The target is the aminoacrylate peracid reductase RutC, with the sequence: MLDIKRIETNQRMSRVVQCNGFTFLGGQTATDRTQDIKGQTAQVLAKIDNFLAQAGLDKTRILTAQVWLSDIQADFAGMNEVWDAWAPEGHAPARATVESRLAAPDLLVEITVVAAG

The starting design is an 81-residue minibinder with the sequence: MTEILSLDEYAALLVEINERFQARGASAEELAGLTRAENDFDDARWDPDAEITVPFRDGGDVYVPRRVTVDGEDRVAVTRV

Computed backbone of the complex, before any changes:
């Protein structure tokens, strides 16, 4: 029987789900959507750090990252500037970055991760 | 003391507190509390009938939010205790 742990669960979703040595984070978006791509990326990465910490992990345990940008042509470079400063040396995740319409027009970036632990 | 903030101003406050946490370090309780407050606010932006009620702490300062309508506009009343 697989043991499933959930953190910050409501009727619609869990923010963190752990099972079988993997930790899944939901998609993270910025709280202050008035900031540009660099500000929104920083907020998202801080939320990821905070949720991983609540799961007893850190960013060196991240296996995969999926990045969605609302305007990849405009924002790929700015997102990467913040990402590259944050990404753990020697532990960069398997990352994909694509363009997609996000849940609101002022959301510029959304990131989900899976971590080991 | 209670301060009336726009939704954007309350969002900026949450982000400002998170930036302080990154700079000075924060307890697990402070981080979890701020995260819950961020989630509460983010979810409430999609639903005008949703409350904003989850408090958070920055050291000795406790911020207690309440969603209000002022002159027909959506606002957050923040009480510091």

The site on RutC is built from a loop spanning A30 to Q35 and a helical face running from Q43 to Q54, together with E8 in an early loop, R15 on a strand, and the loop carrying A103 and A104. The binder meets this largely polar surface with its first two helices. Nothing here is measured, since both the complexes and the effects of mutations on binding are computational predictions. Each mutation is made in the best binder so far, called the working design, and the mutant is compared with it.

R45D replaces an arginine in binder helix 2 that hydrogen-bonds to the backbone of target T31 and lies near the like charge of target R33. The mutation is predicted to weaken binding and is not kept. The aspartate forms a salt bridge with R33, but the backbone bond disappears, as does the contact between binder L14 and T31. The new charge pair apparently does not make up for the looser hold on T31.

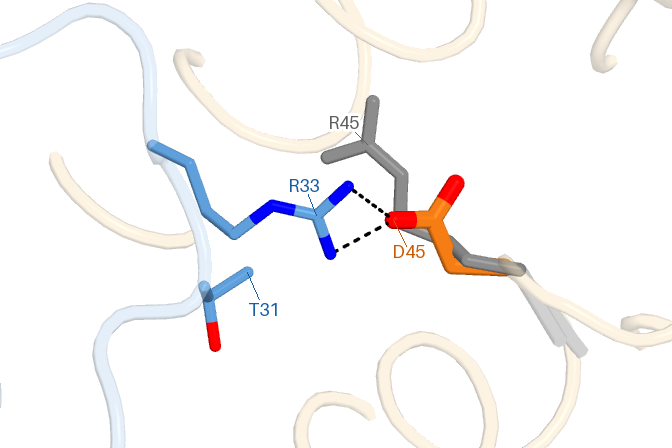
R45D is shown with target T31 and R33, with the old side chain in gray, the new one in orange and target residues in blue. Here and below, any dashes link polar atoms that lie close in one sampled model; the text goes by what most predictions agree on, which may be fewer bonds.

A12F puts an aromatic ring in helix 1, where the alanine only grazes target D32. Predicted binding is reduced, and the alanine stays. The phenylalanine makes no more contact than the alanine did, so it probably adds hydrophobic bulk beside an acidic residue without finding a surface to cover.

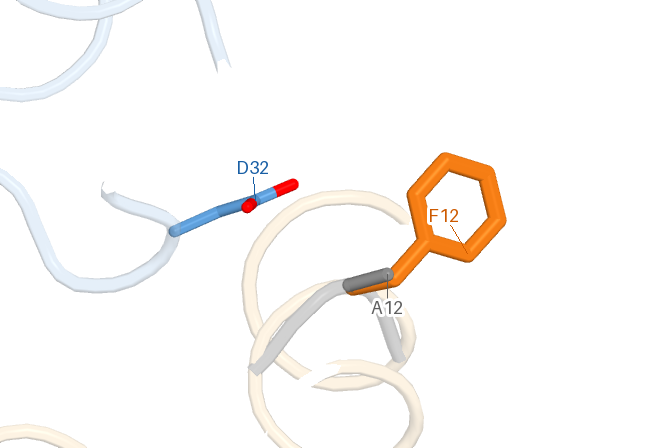
A12F is shown beside target D32.

N39S shortens a polar side chain in helix 2 that rests against target R15. Predicted affinity is higher, and this mutant becomes the working design. The serine trades the R15 contact for a hydrogen bond to target E8, and the backbone of binder R36 now bonds to E8 as well. A small hydroxyl side chain likely lets the glutamate approach the helix closely enough for both interactions.

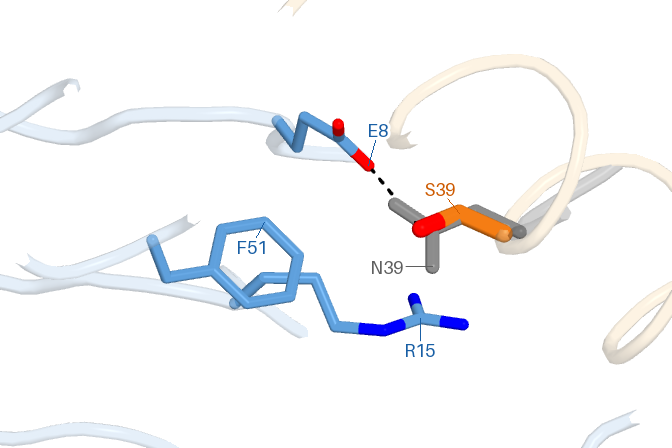
N39S is shown with target E8, R15 and F51.

W46A removes the helix 2 indole ring that lies against target A103 and A104. Predicted binding is essentially unchanged, and the working design keeps its tryptophan. The alanine has no consistent contact with the target, which suggests that covering this loop contributes little despite the size of the ring.

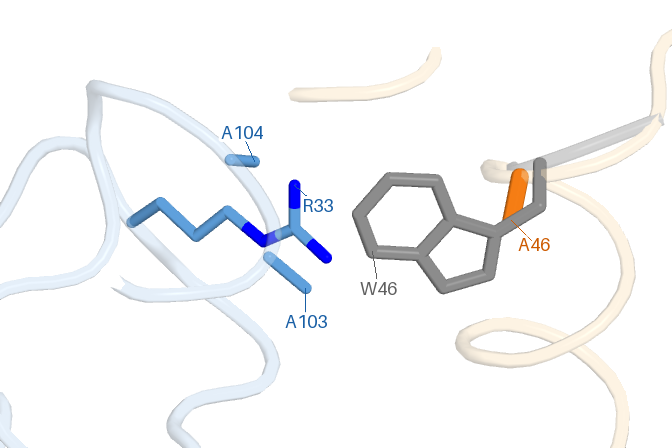
W46A is shown with target R33, A103 and A104.

E38D takes one methylene from a helix 2 glutamate that lies along target K47. The mutation is predicted to weaken binding severely and is discarded. The mutant cannot be placed reliably on the target, so its contacts cannot be interpreted. Because the charge is conserved, the shorter reach of aspartate or its lower helix propensity may be responsible.

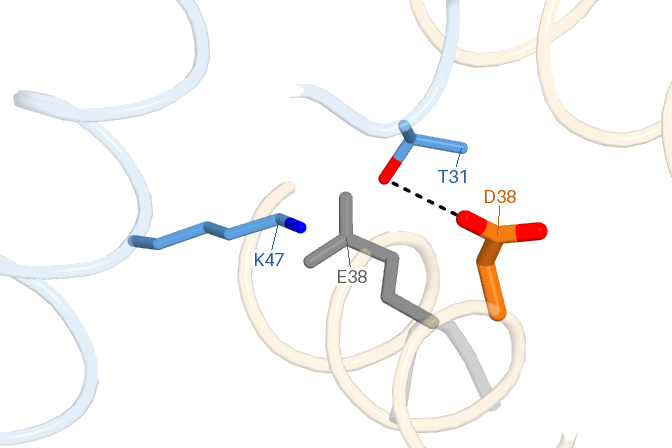
E38D is shown with target T31 and K47.

A12G removes the helix 1 methyl group that sits at the edge of target D32. Predicted affinity stays about level, and the mutation is not adopted. Glycine remains in the same marginal contact with D32, so the methyl group seems to add little to the interface.

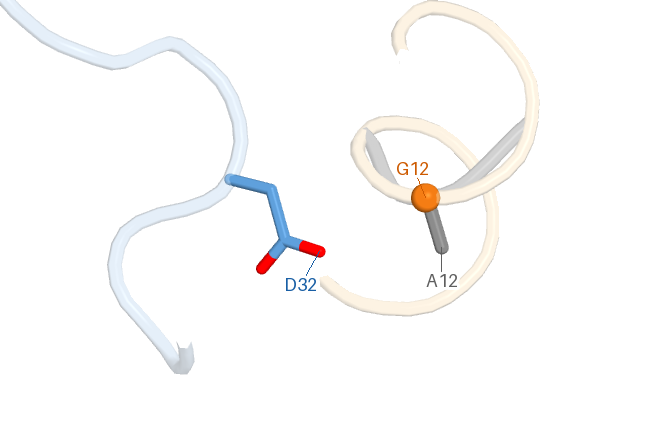
A12G is shown next to target D32.

R36Q neutralizes a helix 2 arginine that contacts target E8 and hydrogen-bonds to it through its own backbone. There is no appreciable change in predicted binding, and the arginine is retained. Glutamine preserves both the contact and the backbone bond. The placement of the main chain here evidently matters more than a positive charge near E8.

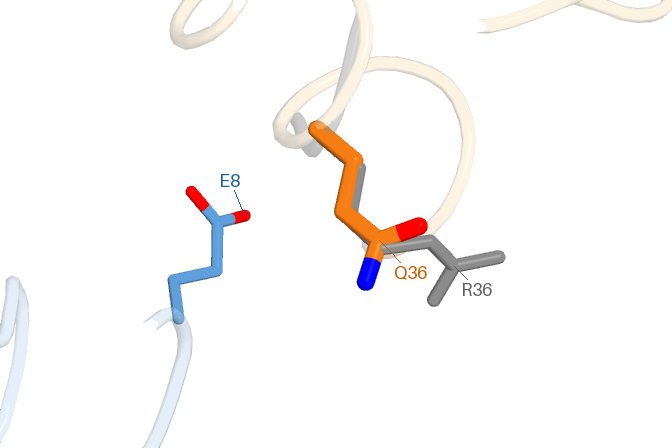
R36Q is shown with target E8.

A11R introduces a long, charged side chain in helix 1, where the alanine sits against target T31 and D32. Predicted affinity is much lower, and the mutant is set aside. No dependable binding arrangement emerges for it. The likely explanation is steric, with the helix lying close enough to the target loop to admit a methyl group but not an arginine.

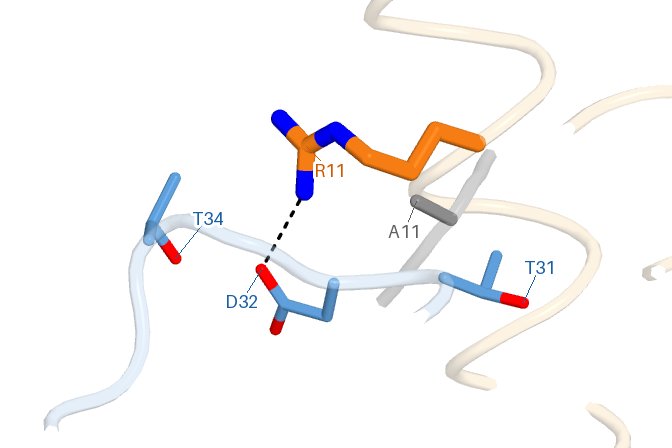
A11R is shown with target T31, D32 and T34.

D42H replaces a helix 2 aspartate that touches and hydrogen-bonds to target T31 while forming a salt bridge with target K47. Predicted binding is greatly reduced, so the aspartate stays. The histidine only brushes target R15 and T29, and binder A32 and E38 lose their respective contacts with target Q54 and K47. New hydrogen bonds join binder N18 to target N50 and binder T35 to target Q54, but they seem a poor substitute for a carboxylate that links the target's loop and helix.

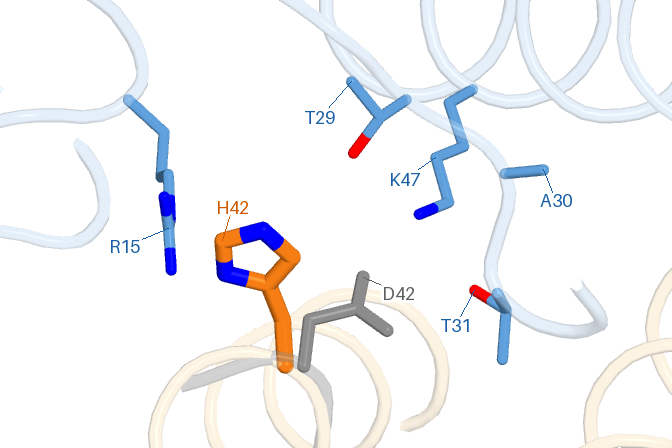
D42H is shown with target R15, T29, A30, T31 and K47.

D8P places a proline early in helix 1, where the aspartate contacts target T34. The mutant is predicted to bind about as well as the working design and is not carried forward. The proline hardly reaches T34, and binder V15 takes over from binder L14 against target T31. Binder L31 gains a contact with target N50, and binder T35 a hydrogen bond to it. These shifts may cancel out, and proline is often tolerated near the start of a helix.

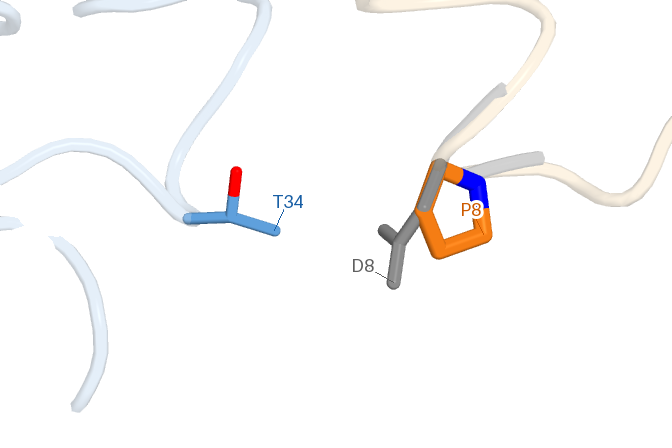
D8P is shown beside target T34.

S39R exchanges the helix 2 serine that hydrogen-bonds to target E8 for an arginine. Predicted affinity falls sharply, and the serine is kept. The arginine forms a salt bridge with E8 but also lies against the positively charged target R15. Binder T35 gains a hydrogen bond to target Q54, while binder R36 loses its backbone bond to E8 and binder A32 and E38 part from target Q54 and K47. Repulsion and added bulk probably unseat helix 2.

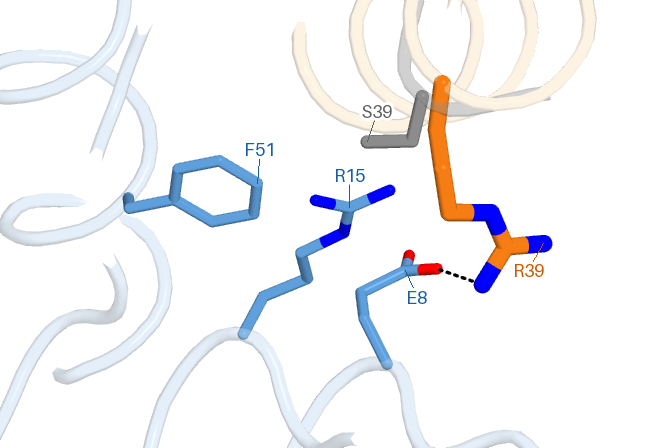
S39R is shown with target E8, R15 and F51.

N18R lengthens a helix 1 residue that has only glancing contact with target A46 and N50. The mutation is predicted to weaken binding greatly and is dropped. The arginine settles against A46, and no other binder residue loses a contact, so the contacts do not explain a change this large. An added positive charge near target K47 is one possible cause.

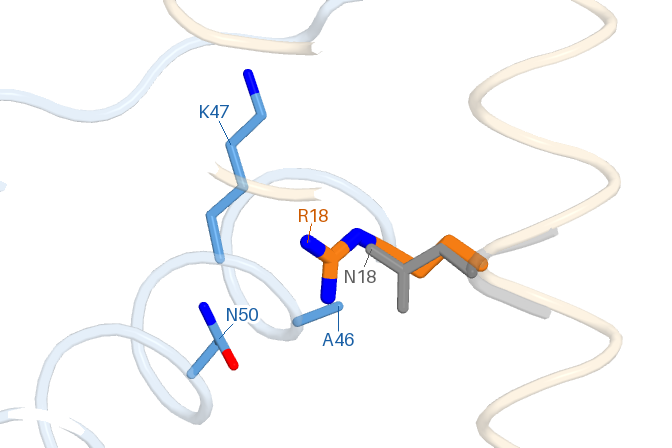
N18R is shown with target A46, K47 and N50.

D42I substitutes a branched hydrophobic side chain for the helix 2 aspartate that engages target T31 and K47. Predicted affinity is far lower, and the working design stands. The isoleucine merely skims target T29, A30, T31 and K47. Binder A32 leaves target Q54, while binder N18 hydrogen-bonds to target N50 and binder T35 to target E8 and Q54. As with histidine, bonds gained elsewhere appear unable to replace the polar interactions of the aspartate.

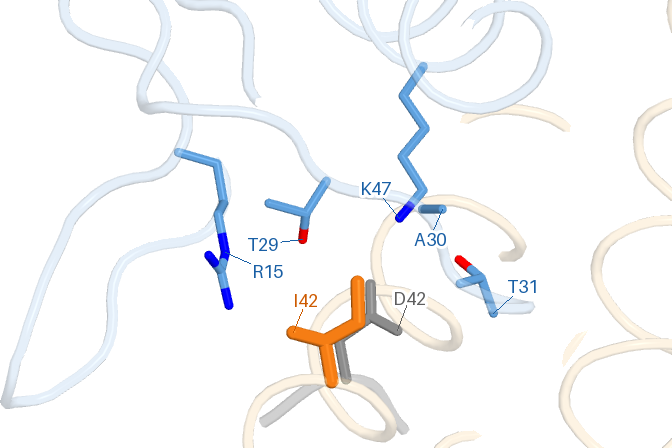
D42I is shown with target R15, T29, A30, T31 and K47.

D42S puts a small, neutral hydroxyl in place of the same carboxylate bonded to target T31 and K47. Predicted binding is reduced, and this mutant is also discarded. The serine makes only faint contact with target R15, and binder A32 again loses target Q54. The penalty is milder than for histidine or isoleucine, which suggests that losing the carboxylate is costly in itself and that a bulkier replacement adds to the cost.

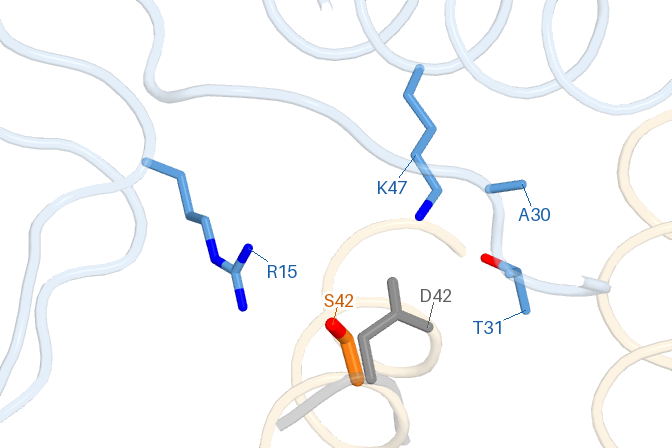
D42S is shown with target R15, A30, T31 and K47.

A12Y brings a phenol ring to the helix 1 position where alanine lightly touches target D32. This is predicted to weaken binding, and the alanine remains. Despite its hydroxyl, the tyrosine gains no firmer contact with D32. Taken with the phenylalanine and glycine mutants, the result points to a preference for small residues, although the contacts do not show why.

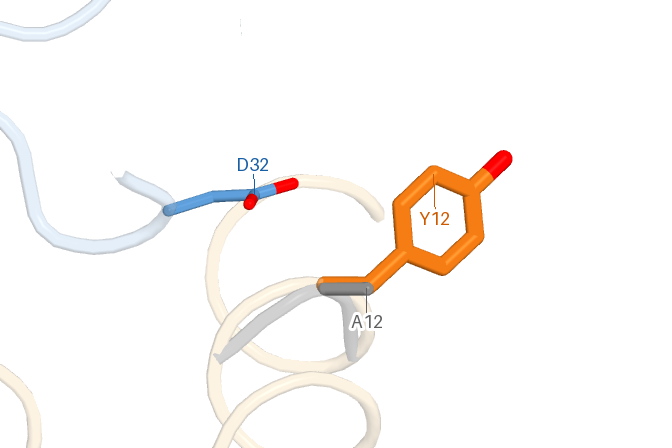
A12Y is shown with target D32.

E38Q converts the helix 2 glutamate lying along target K47 into its neutral amide. Predicted binding is improved, and the mutation joins N39S in the working design. The glutamine stays against K47 and now also touches and hydrogen-bonds to target T31. In helix 1, binder N18 bonds to target N50, binder Q22 bonds to the backbone of target A46, and binder V15 replaces L14 against T31. Unlike aspartate, glutamine keeps the length of glutamate, and its added hydrogen-bond donor probably suits T31.

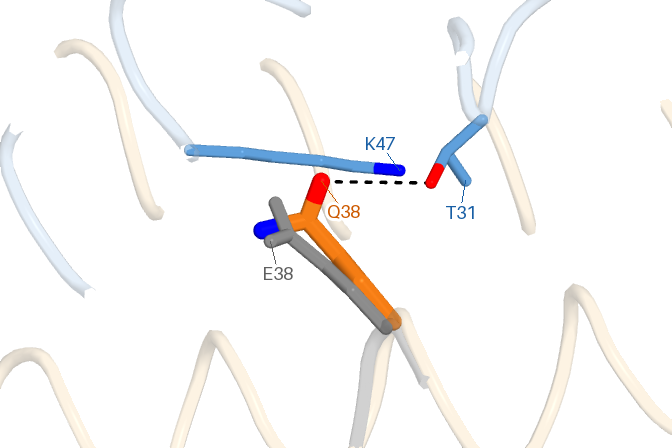
E38Q is shown with target T31 and K47.

S39N restores the starting asparagine, now alongside binder Q38, in place of the serine bonded to target E8. Predicted affinity is lower, so the serine stays. The asparagine returns to target R15, and E8 loses its hydrogen bonds to both this side chain and the backbone of binder R36. This mirrors N39S and supports the inference that the benefit of serine comes through E8.

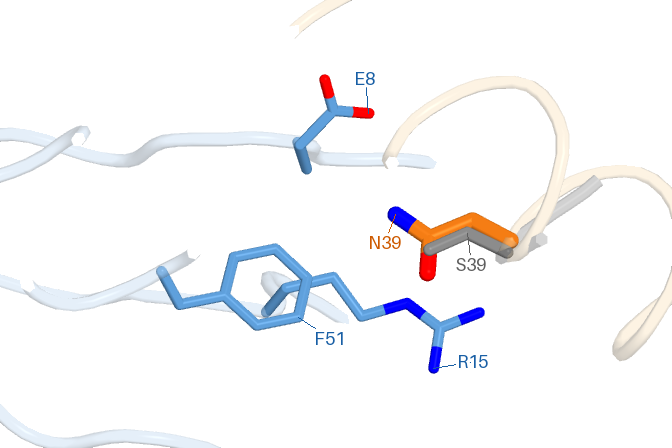
S39N is shown with target E8, R15 and F51.

A32I enlarges a helix 2 alanine that rests on target Q54. The mutation is predicted to weaken binding and is not kept. The isoleucine still contacts Q54, but binder V15 loses target T31, and binder Q22 loses both its contact with target A46 and its bond to that residue's backbone. The larger side chain may act as a wedge that shifts helix 1 away from the target.

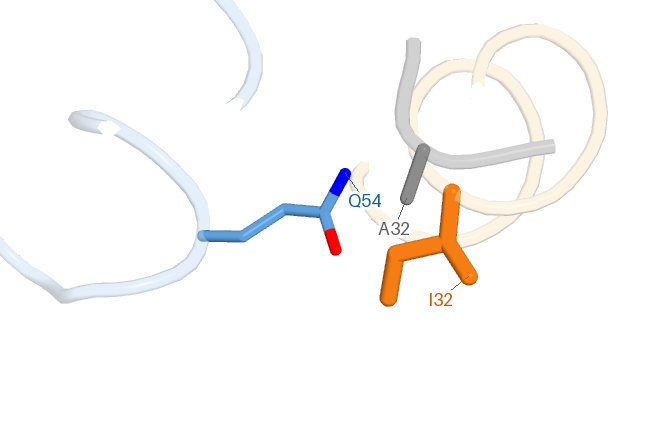
A32I is shown beside target Q54.

The best design overall carries N39S and E38Q. Its interface is modelled with confidence, and its predicted binding is greatly improved over that of the starting design. Its sequence is: MTEILSLDEYAALLVEINERFQARGASAEELAGLTRAQSDFDDARWDPDAEITVPFRDGGDVYVPRRVTVDGEDRVAVTRV

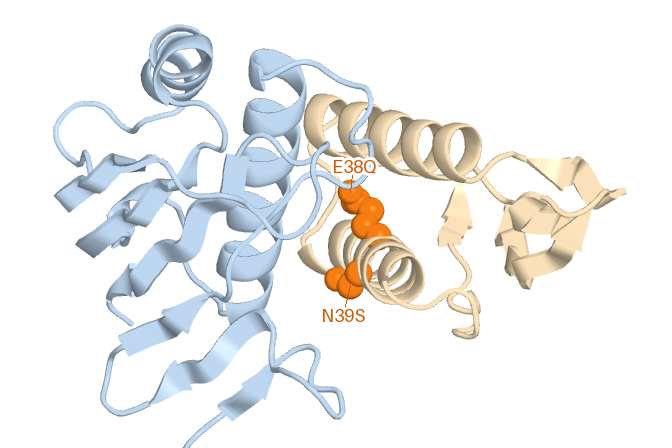
The final complex is shown with the target in pale blue, the binder in pale orange, and the side chains introduced by N39S and E38Q as orange spheres.

The predictions favor a binder that holds target T31 and K47 with closely fitted polar side chains from helix 2. Binder position 42 calls for aspartate, which bonds to T31 and pairs with K47, and it fares better than histidine, isoleucine or serine. Position 38 does best with glutamine, which reaches the same target residues. Position 39 favors serine, which bonds to target E8 and appears to let the backbone of binder residue 36 do likewise. Around this core, binder N18, Q22 and T35 hydrogen-bond to target N50, and binder D43 pairs with target R15, although of these only N18 is probed by mutation.

The predictions also favor small residues at binder positions 11, 12 and 32, with alanine suiting each. They disfavor arginine at 11, 18 and 39, aromatic rings at 12, isoleucine at 32, and aspartate at 38 and 45. Positions 8, 36 and 46 each accept the one substitution examined with little change in predicted affinity. A new salt bridge is not sufficient on this surface, since those introduced at 39 and 45 both come with lost hydrogen bonds and weaker predicted binding.